# Tuning a nanobody against an ArsR family regulator

The target was an ArsR family transcriptional regulator from the Terrabacteria group, possibly just one domain of it. All structures here were computed, and every change in binding is a prediction rather than a measurement.

Target sequence: MHKDEAARGFAILANPNRVKICKMLYNKGDLSYDELHAIFEDEKALKDDLRTLIEGGFVVVIDKYSLRKGYVDSLMNFIKTPCGCTK

Starting nanobody: QVQLQESGGGLVQPGGSLRLSCAASGRIFSNLNMSWFRQAPGKEREFVAVAYKSRGNTFYADSVQGRFTVSRDDAKNTVYLQMNSLKPEDTAVYYCAIPLDDDYLDVIFYWGQGTQVTVSA

Predicted complex (target, then binder):
Amino acid sequence: MHKDEAARGFAILANPNRVKICKMLYNKGDLSYDELHAIFEDEKALKDDLRTLIEGGFVVVIDKYSLRKGYVDSLMNFIKTPCGCTK
Amino acid sequence: QVQLQESGGGLVQPGGSLRLSCAASGRIFSNLNMSWFRQAPGKEREFVAVAYKSRGNTFYADSVQGRFTVSRDDAKNTVYLQMNSLKPEDTAVYYCAIPLDDDYLDVIFYWGQGTQVTVSA
């Protein structure tokens, strides 16, 4: 992951509602739009946040909204100093 | 600990009506959204309706819009679901759900035990 891509990813999470959506999808599994809207009353804000998360690579939607856990892991691993070297 | 108790389920013919109630105990819920979900046999639980904490604001699943009405009585810590023009596909166990949102905790749903609604001839 390039540093510019990681910076854009972290910037997407610099919003309390987008973090909350990601935490819900992580802890509760896949959720329908209606299940999210049951929590988030402002429909325009919810749709804008979901669009931002989808375009940003955090969320995919088929029948339900799902967190891309592998992408989240890649973003966090960028900050970590994992050993990529063989001695 | 929060406890939720649904009531008002039963057997009804197509086109009939039922009114569900959900009484909450353990805390005051006037500042929380109060919602209804349902689960038919062999299907995933699905959203039905929510009465938002913002007074008078509601949202319904497309499948029940215009037939169901959600309401709340905050003095009684109770949410209601008026179900009209019932169809066989409305047959399910109905659950009330109250999401808690805390600055330090994730959103947690408190669920009732459920009440059976059966719509058949």

Residues are numbered sequentially along each chain, not by an antibody scheme. The starting nanobody sat against a mostly helical patch of the target. Its framework residues F37 and F47, with V50 and F59 of CDR2, covered target D34, E35, H37 and A38, while framework E44 paired with target K64. In CDR2, Y52 hydrogen-bonded to target H37, and S54 and N57 to E41 in a target loop. N33 of CDR1 bonded to the backbone of target A38. CDR3 lay across the target's hydrophobic M24 and I39 and its lysines K20, K23 and K28.

1. The first variant combined N33->D in CDR1 with I108->E and F109->Y in CDR3, and it scored far below the starting design. N33 had bonded to the backbone of target A38, I108 had grazed target K28, and F109 had rested on target I39. No reliable pose emerged. Aspartate may have been a poor partner for that backbone, since it lacks asparagine's hydrogen-bond donor, but the mutation was not tested alone.

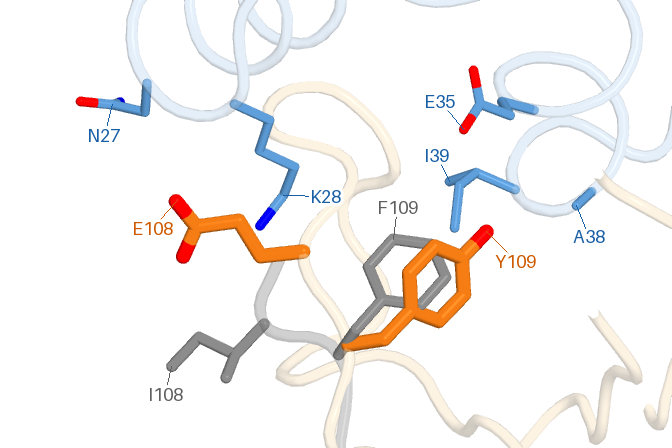
F109->Y and I108->E laid onto the earlier pose near target K28 and I39, with old side chains gray, new ones orange and target residues blue. Throughout, dashed lines are the polar contacts of just the one model drawn; the description keeps to bonds found in a majority of the models.

2. With Y52->N in CDR2 and D106->E in CDR3, predicted affinity decreased sharply. Y52 had hydrogen-bonded to the side chain and backbone of target H37 and leaned on target E41, while D106 had formed a salt bridge with target K23. The variant could not be placed with confidence. Glutamate preserved the charge, so the much shorter side chain at 52 seemed the likelier cause.

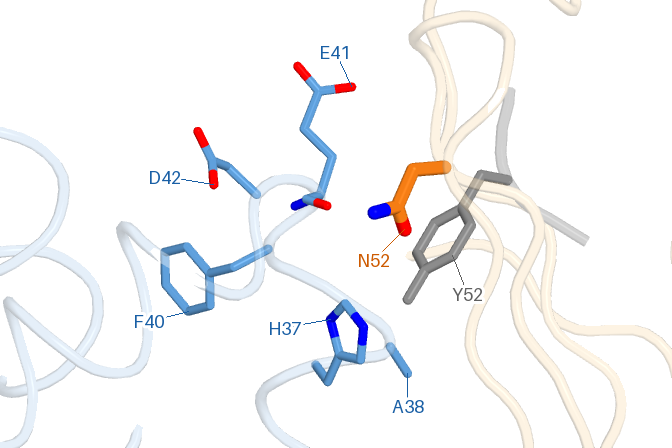
Y52->N beside target H37, A38 and E41.

3. A variant carrying N33->I, Y52->L and D101->S, one in each CDR, was predicted to bind far more weakly than the start. The aliphatic replacements could not supply the hydrogen bonds to target A38 and H37, and serine lacked the charge that had paired D101 with target K20. Without a dependable pose, these effects could not be separated.

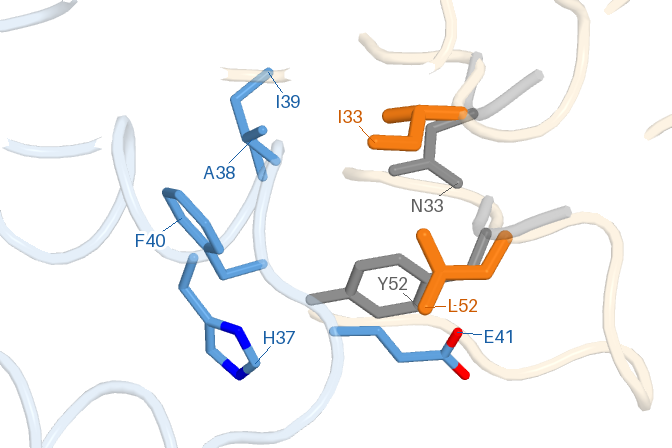
Y52->L and N33->I laid onto the earlier pose near target H37, A38 and E41.

4. Pairing V50->S with Y52->W in CDR2 also scored far below the start, and left the binding position uncertain. Serine offered less hydrophobic surface than the valine that had touched target A38. Tryptophan was still aromatic, but may have been too bulky for tyrosine's place beside target H37.

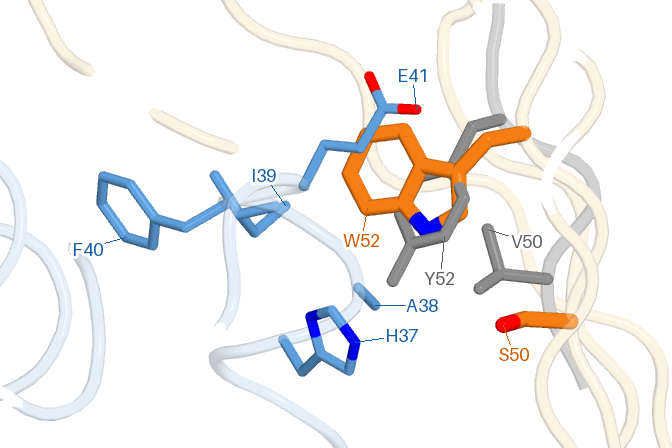
Y52->W and V50->S near target H37, A38 and E41.

5. Y52->F in CDR2 and P99->Q in CDR3 together decreased predicted affinity. F52 nestled against target A38, F40 and E41 but, having no hydroxyl, lost the hydrogen bonds to target H37. Q99 stayed on target I39 and bonded to the A38 backbone, while binder N33 lost its bond there and binder S54 let go of target E41. The ring alone apparently sufficed to hold a pose.

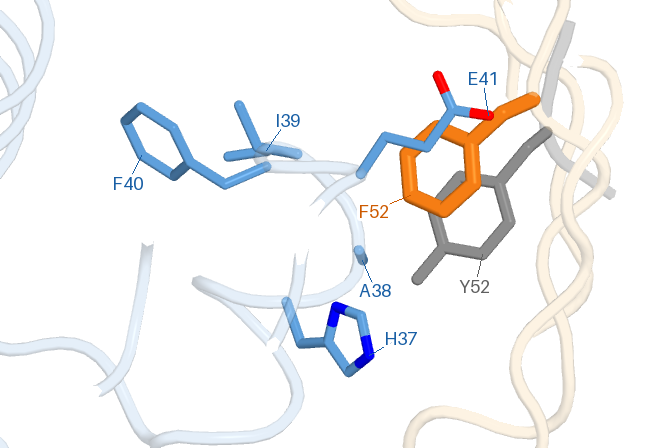
Y52->F among target H37, A38, F40 and E41.

6. On its own, P99->M left predicted affinity about the same. Methionine lay against target I39 as proline had, suggesting that either nonpolar side chain suited the spot. Binder Y52 gained contact with target A38, and binder D106 lost its hydrogen bond to target N27. The start remained the best design so far.

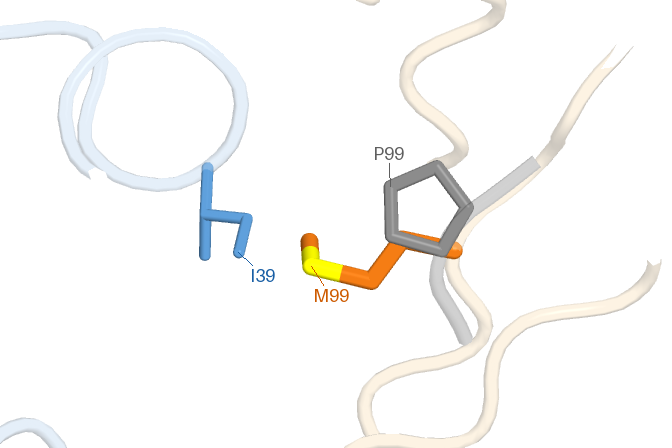
P99->M next to target I39.

7. The combination of F59->L in CDR2 and F109->T in CDR3 was predicted to bind much more weakly. F59 had covered target D34 and H37, and F109 had covered target I39. Smaller side chains plausibly left those surfaces poorly packed, although there was no trustworthy structure to confirm it.

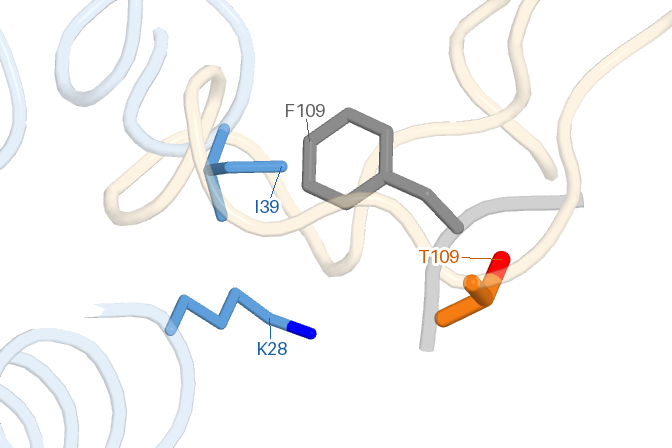
F109->T laid onto the earlier pose near target K28 and I39.

8. S54->G in CDR2, with L100->P and I108->E in CDR3, scored above the start. P100 settled on target I39, where leucine had made no steady contact, and E108 turned a glancing touch on target K28 into a salt bridge. G54 gave up the hydrogen bond to target E41, and binder D101 traded its salt bridge with target K20 for a backbone hydrogen bond. Binder D106 and V107 also lost hydrogen bonds. The new packing and charge pairing may have outweighed these losses. All three mutations were carried forward.

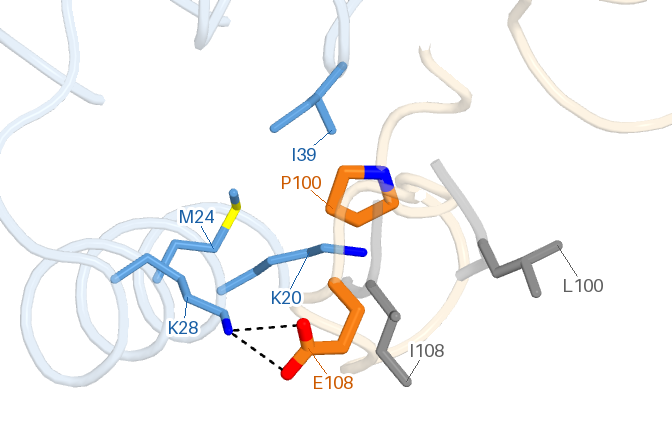
L100->P and I108->E with target K20, M24, K28 and I39.

9. Y104->F in CDR3 scored about level with the new best design so far and was not kept. Both residues bonded to target K20 through their backbone, which probably explained why removing the hydroxyl mattered so little.

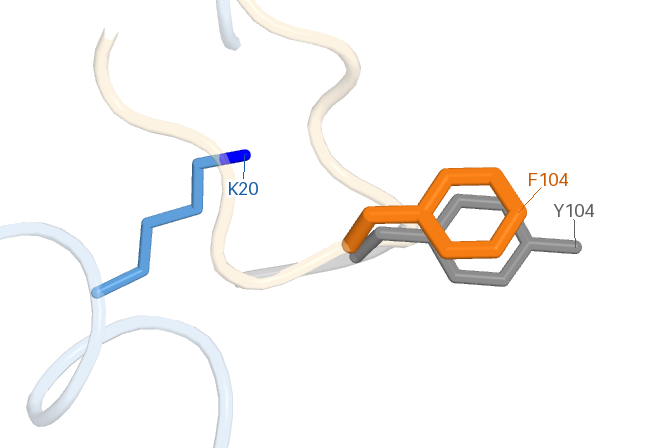
Y104->F beside target K20.

10. Predicted affinity decreased steeply when Y52->H and F59->I were made in CDR2. Both original rings had pressed against target H37, and no convincing pose was found without them. Histidine can form hydrogen bonds, but it may have fallen short of where the tyrosine hydroxyl reached, while isoleucine lacked phenylalanine's broad face.

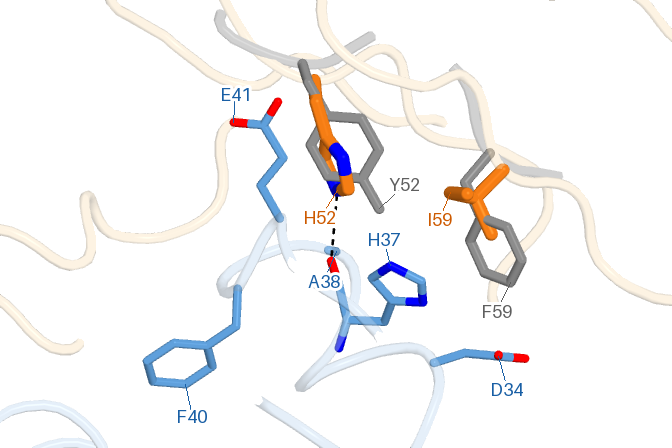
Y52->H and F59->I near target D34, H37 and E41.

11. The CDR3 mutations Y104->W, L105->G and F109->L scored below the best design so far. W104 lost the backbone bond to target K20, whereas G105 kept the one to target K23. L109 touched target K28 instead of I39, and binder P99 slipped off target A38 and I39. Thinner hydrophobic coverage or a more flexible loop could have been responsible.

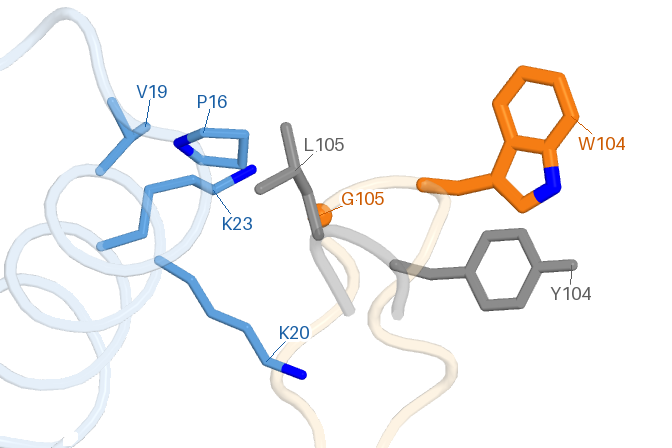
L105->G and Y104->W near target K20 and K23.

12. With V50->T, Y52->D and F59->Y, the nanobody was predicted to bind far more weakly, and its placement became unreliable. Each mutation added polarity to the CDR2 surface that had met target D34, H37 and A38. Aspartate at 52 may also have been repelled by target E41.

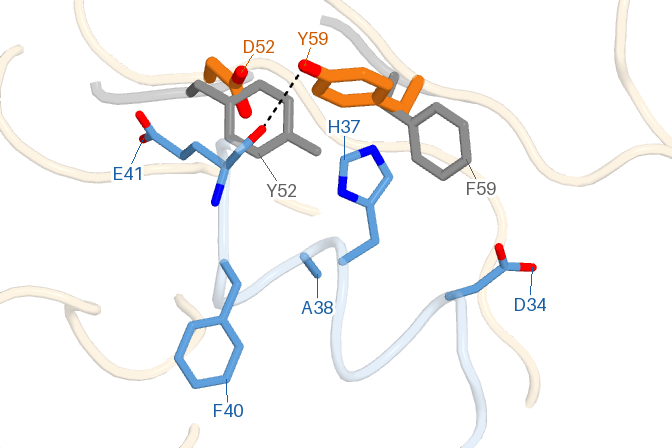
Y52->D and F59->Y near target D34, H37 and E41.

13. Y104->W and D106->E in CDR3 made little difference to predicted affinity, and neither was retained. The backbone bond from position 104 moved from target K20 to K23, while binder L105 lost its own to K23. E106 bonded to target K20 through its backbone, where aspartate had only brushed it. The loop seemed to have swapped roughly equivalent contacts.

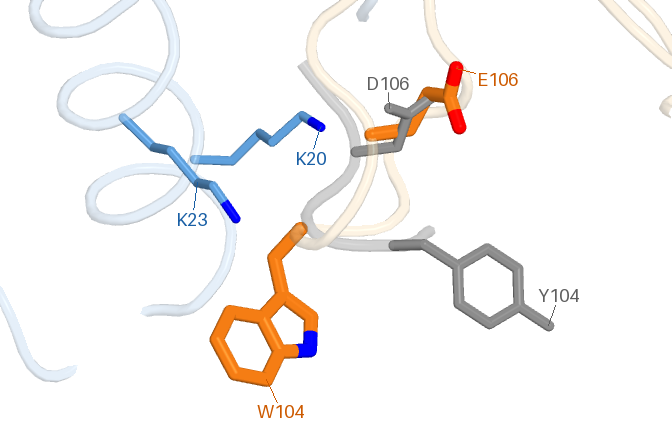
Y104->W and D106->E beside target K20 and K23.

14. The single mutation Y52->P scored far below the best design so far, with no credible pose. This isolated position 52: replacing it was enough to undo the modelled interface. Proline could not reproduce the hydrogen bonds to target H37 or the ring's reach to target E41, and it may also have distorted CDR2.

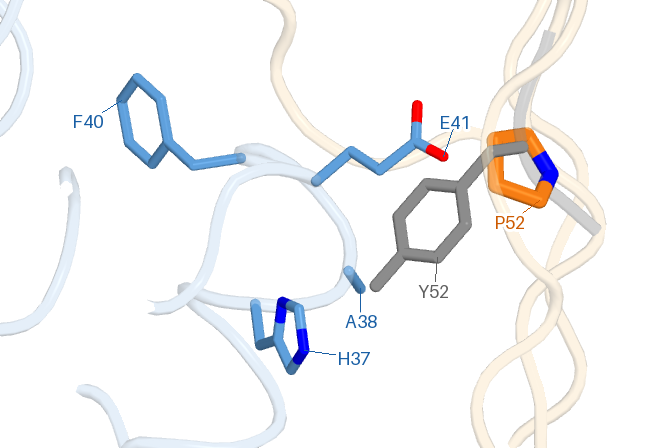
Y52->P laid onto the earlier pose near target H37 and E41.

15. After P100->M and L105->I in CDR3, predicted affinity decreased. P100 had rested on target I39 and the L105 backbone had bonded to target K23, but neither replacement held a steady contact. Binder D102 also came away from target F40. Since both leucine and methionine failed to engage from position 100, proline's contribution may have been to shape the loop.

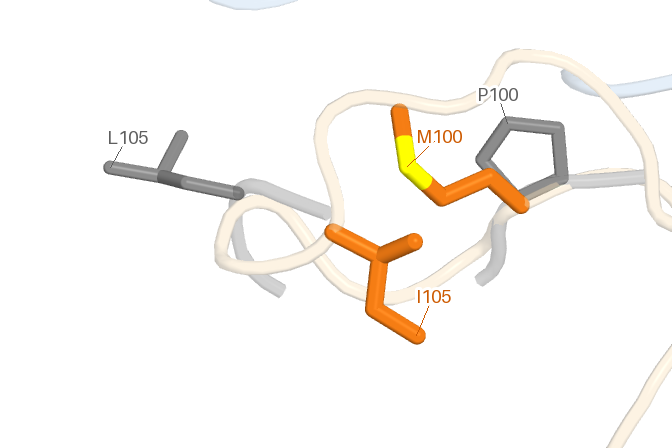
L105->I and P100->M, with the old binder laid onto the new pose and no target residue close enough to draw.

16. D102->E alone, in CDR3, was predicted to bind more tightly. Aspartate had touched target F40. Glutamate kept that contact, reached target I39 and hydrogen-bonded to the backbone of target E41. Binder P100 also gained contact with target M24, although binder L105 lost its bond to target K23. As the charge was unchanged, the extra reach was the likely benefit. This variant became the best design so far.

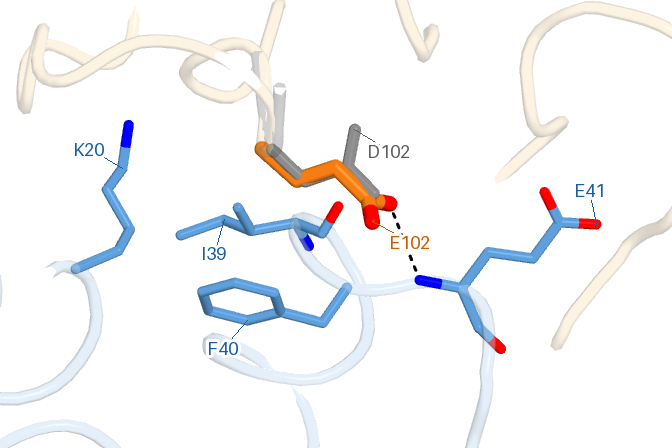
D102->E with target K20, I39, F40 and E41.

17. With G54->S in CDR2 and F109->Y in CDR3, predicted affinity increased again, and both were carried forward. The restored serine recovered its hydrogen bond to target E41, and Y109 lay on target M24 rather than I39. Binder L105 regained its bond to target K23, while binder P99 loosened from target A38 and I39. Either mutation could have driven the gain. F109->Y had also appeared in variant 1, a reminder that a poor combination does not rule out its members.

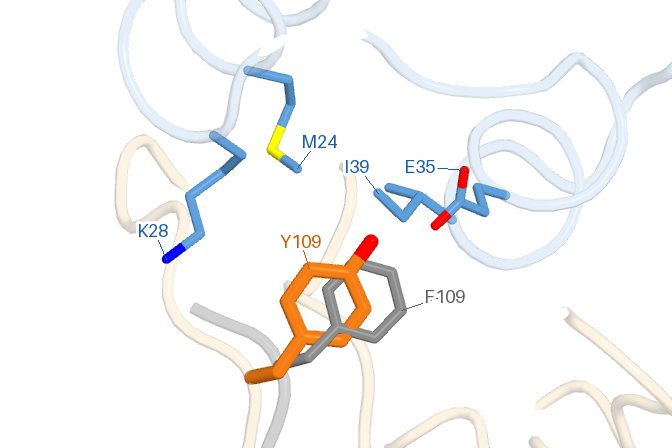
F109->Y among target M24, K28, E35 and I39.

18. F59->M in CDR2, with Y104->W and V107->L in CDR3, scored far below that design. M59 kept contact with target H37 but lost D34, and W104 lost the backbone bond to target K20. L107 added target N27 to valine's contacts, yet binder F47 left target A38 and binder P100 left target M24. Because W104 had been tolerated in variant 13, the missing ring at 59 or the extra bulk at 107 seemed more suspect.

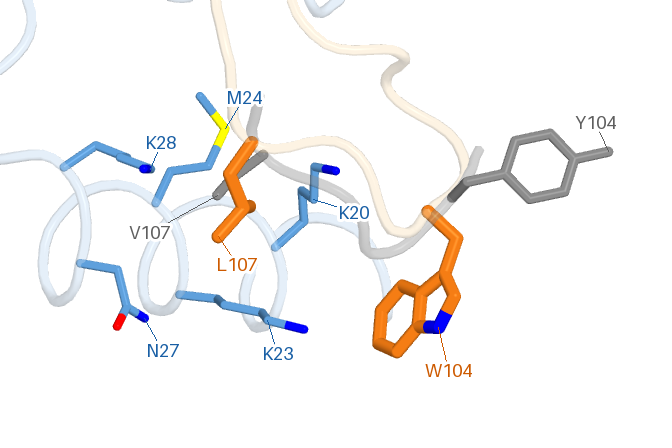
V107->L and Y104->W near target K20, K23, M24 and N27.

19. A variant with S54->G and N57->L in CDR2 and P99->T in CDR3 was predicted to bind much more weakly and had no well-defined pose. S54 and N57 had both hydrogen-bonded to target E41, whereas P99 had only skimmed target A38 and I39. Glycine at 54 had been tolerated in variant 8, so losing N57 as well may have been too much, though threonine could also have altered CDR3.

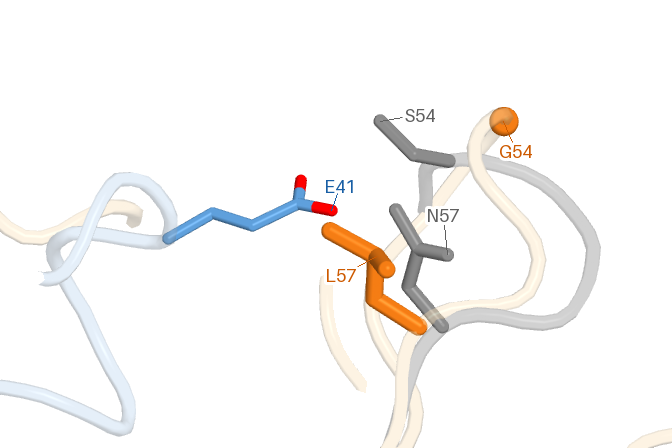
N57->L and S54->G laid onto the earlier pose beside target E41.

The best design overall was variant 17, which scored far above the start and had a confidently predicted interface. It carried L100->P, D102->E, I108->E and F109->Y, with position 54 back to its original serine.

Final nanobody: QVQLQESGGGLVQPGGSLRLSCAASGRIFSNLNMSWFRQAPGKEREFVAVAYKSRGNTFYADSVQGRFTVSRDDAKNTVYLQMNSLKPEDTAVYYCAIPPDEDYLDVEYYWGQGTQVTVSA

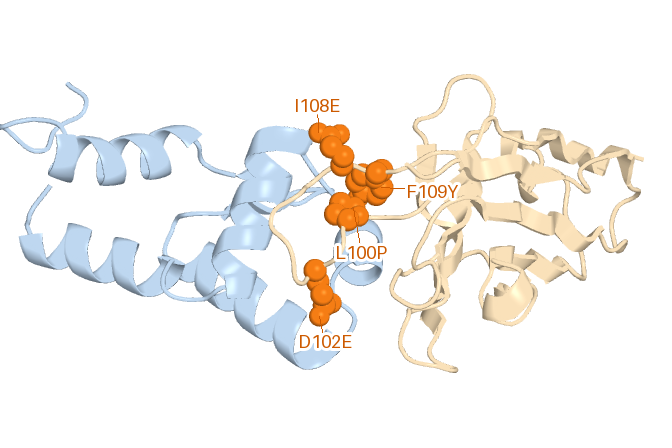
The whole final complex, with the target pale blue, the binder pale orange and side chains that differ from the start as orange spheres.

For this target, the predictions favored a tyrosine at binder position 52, providing both a ring and hydrogen bonds at target H37. Around it, they favored F59 over target D34 and H37, nonpolar F47 and V50 on target A38, and small hydrogen-bonding side chains: N33 for the target's A38 backbone, and S54 and N57 for its E41. In CDR3, they favored P100, V107 and Y109 over the target's M24 and I39 patch, a glutamate at 102 long enough to reach the target's E41 backbone, and another at 108 facing target K28. Binder positions 104 and 106 worked through their backbones and accepted conservative changes.

The clearest thing to avoid was replacing binder Y52, since every variant that did so had lower predicted affinity. Changing binder F59, N33 or N57, or removing the ring at 109, also went with weaker predicted binding, though those mutations were only ever tested alongside others.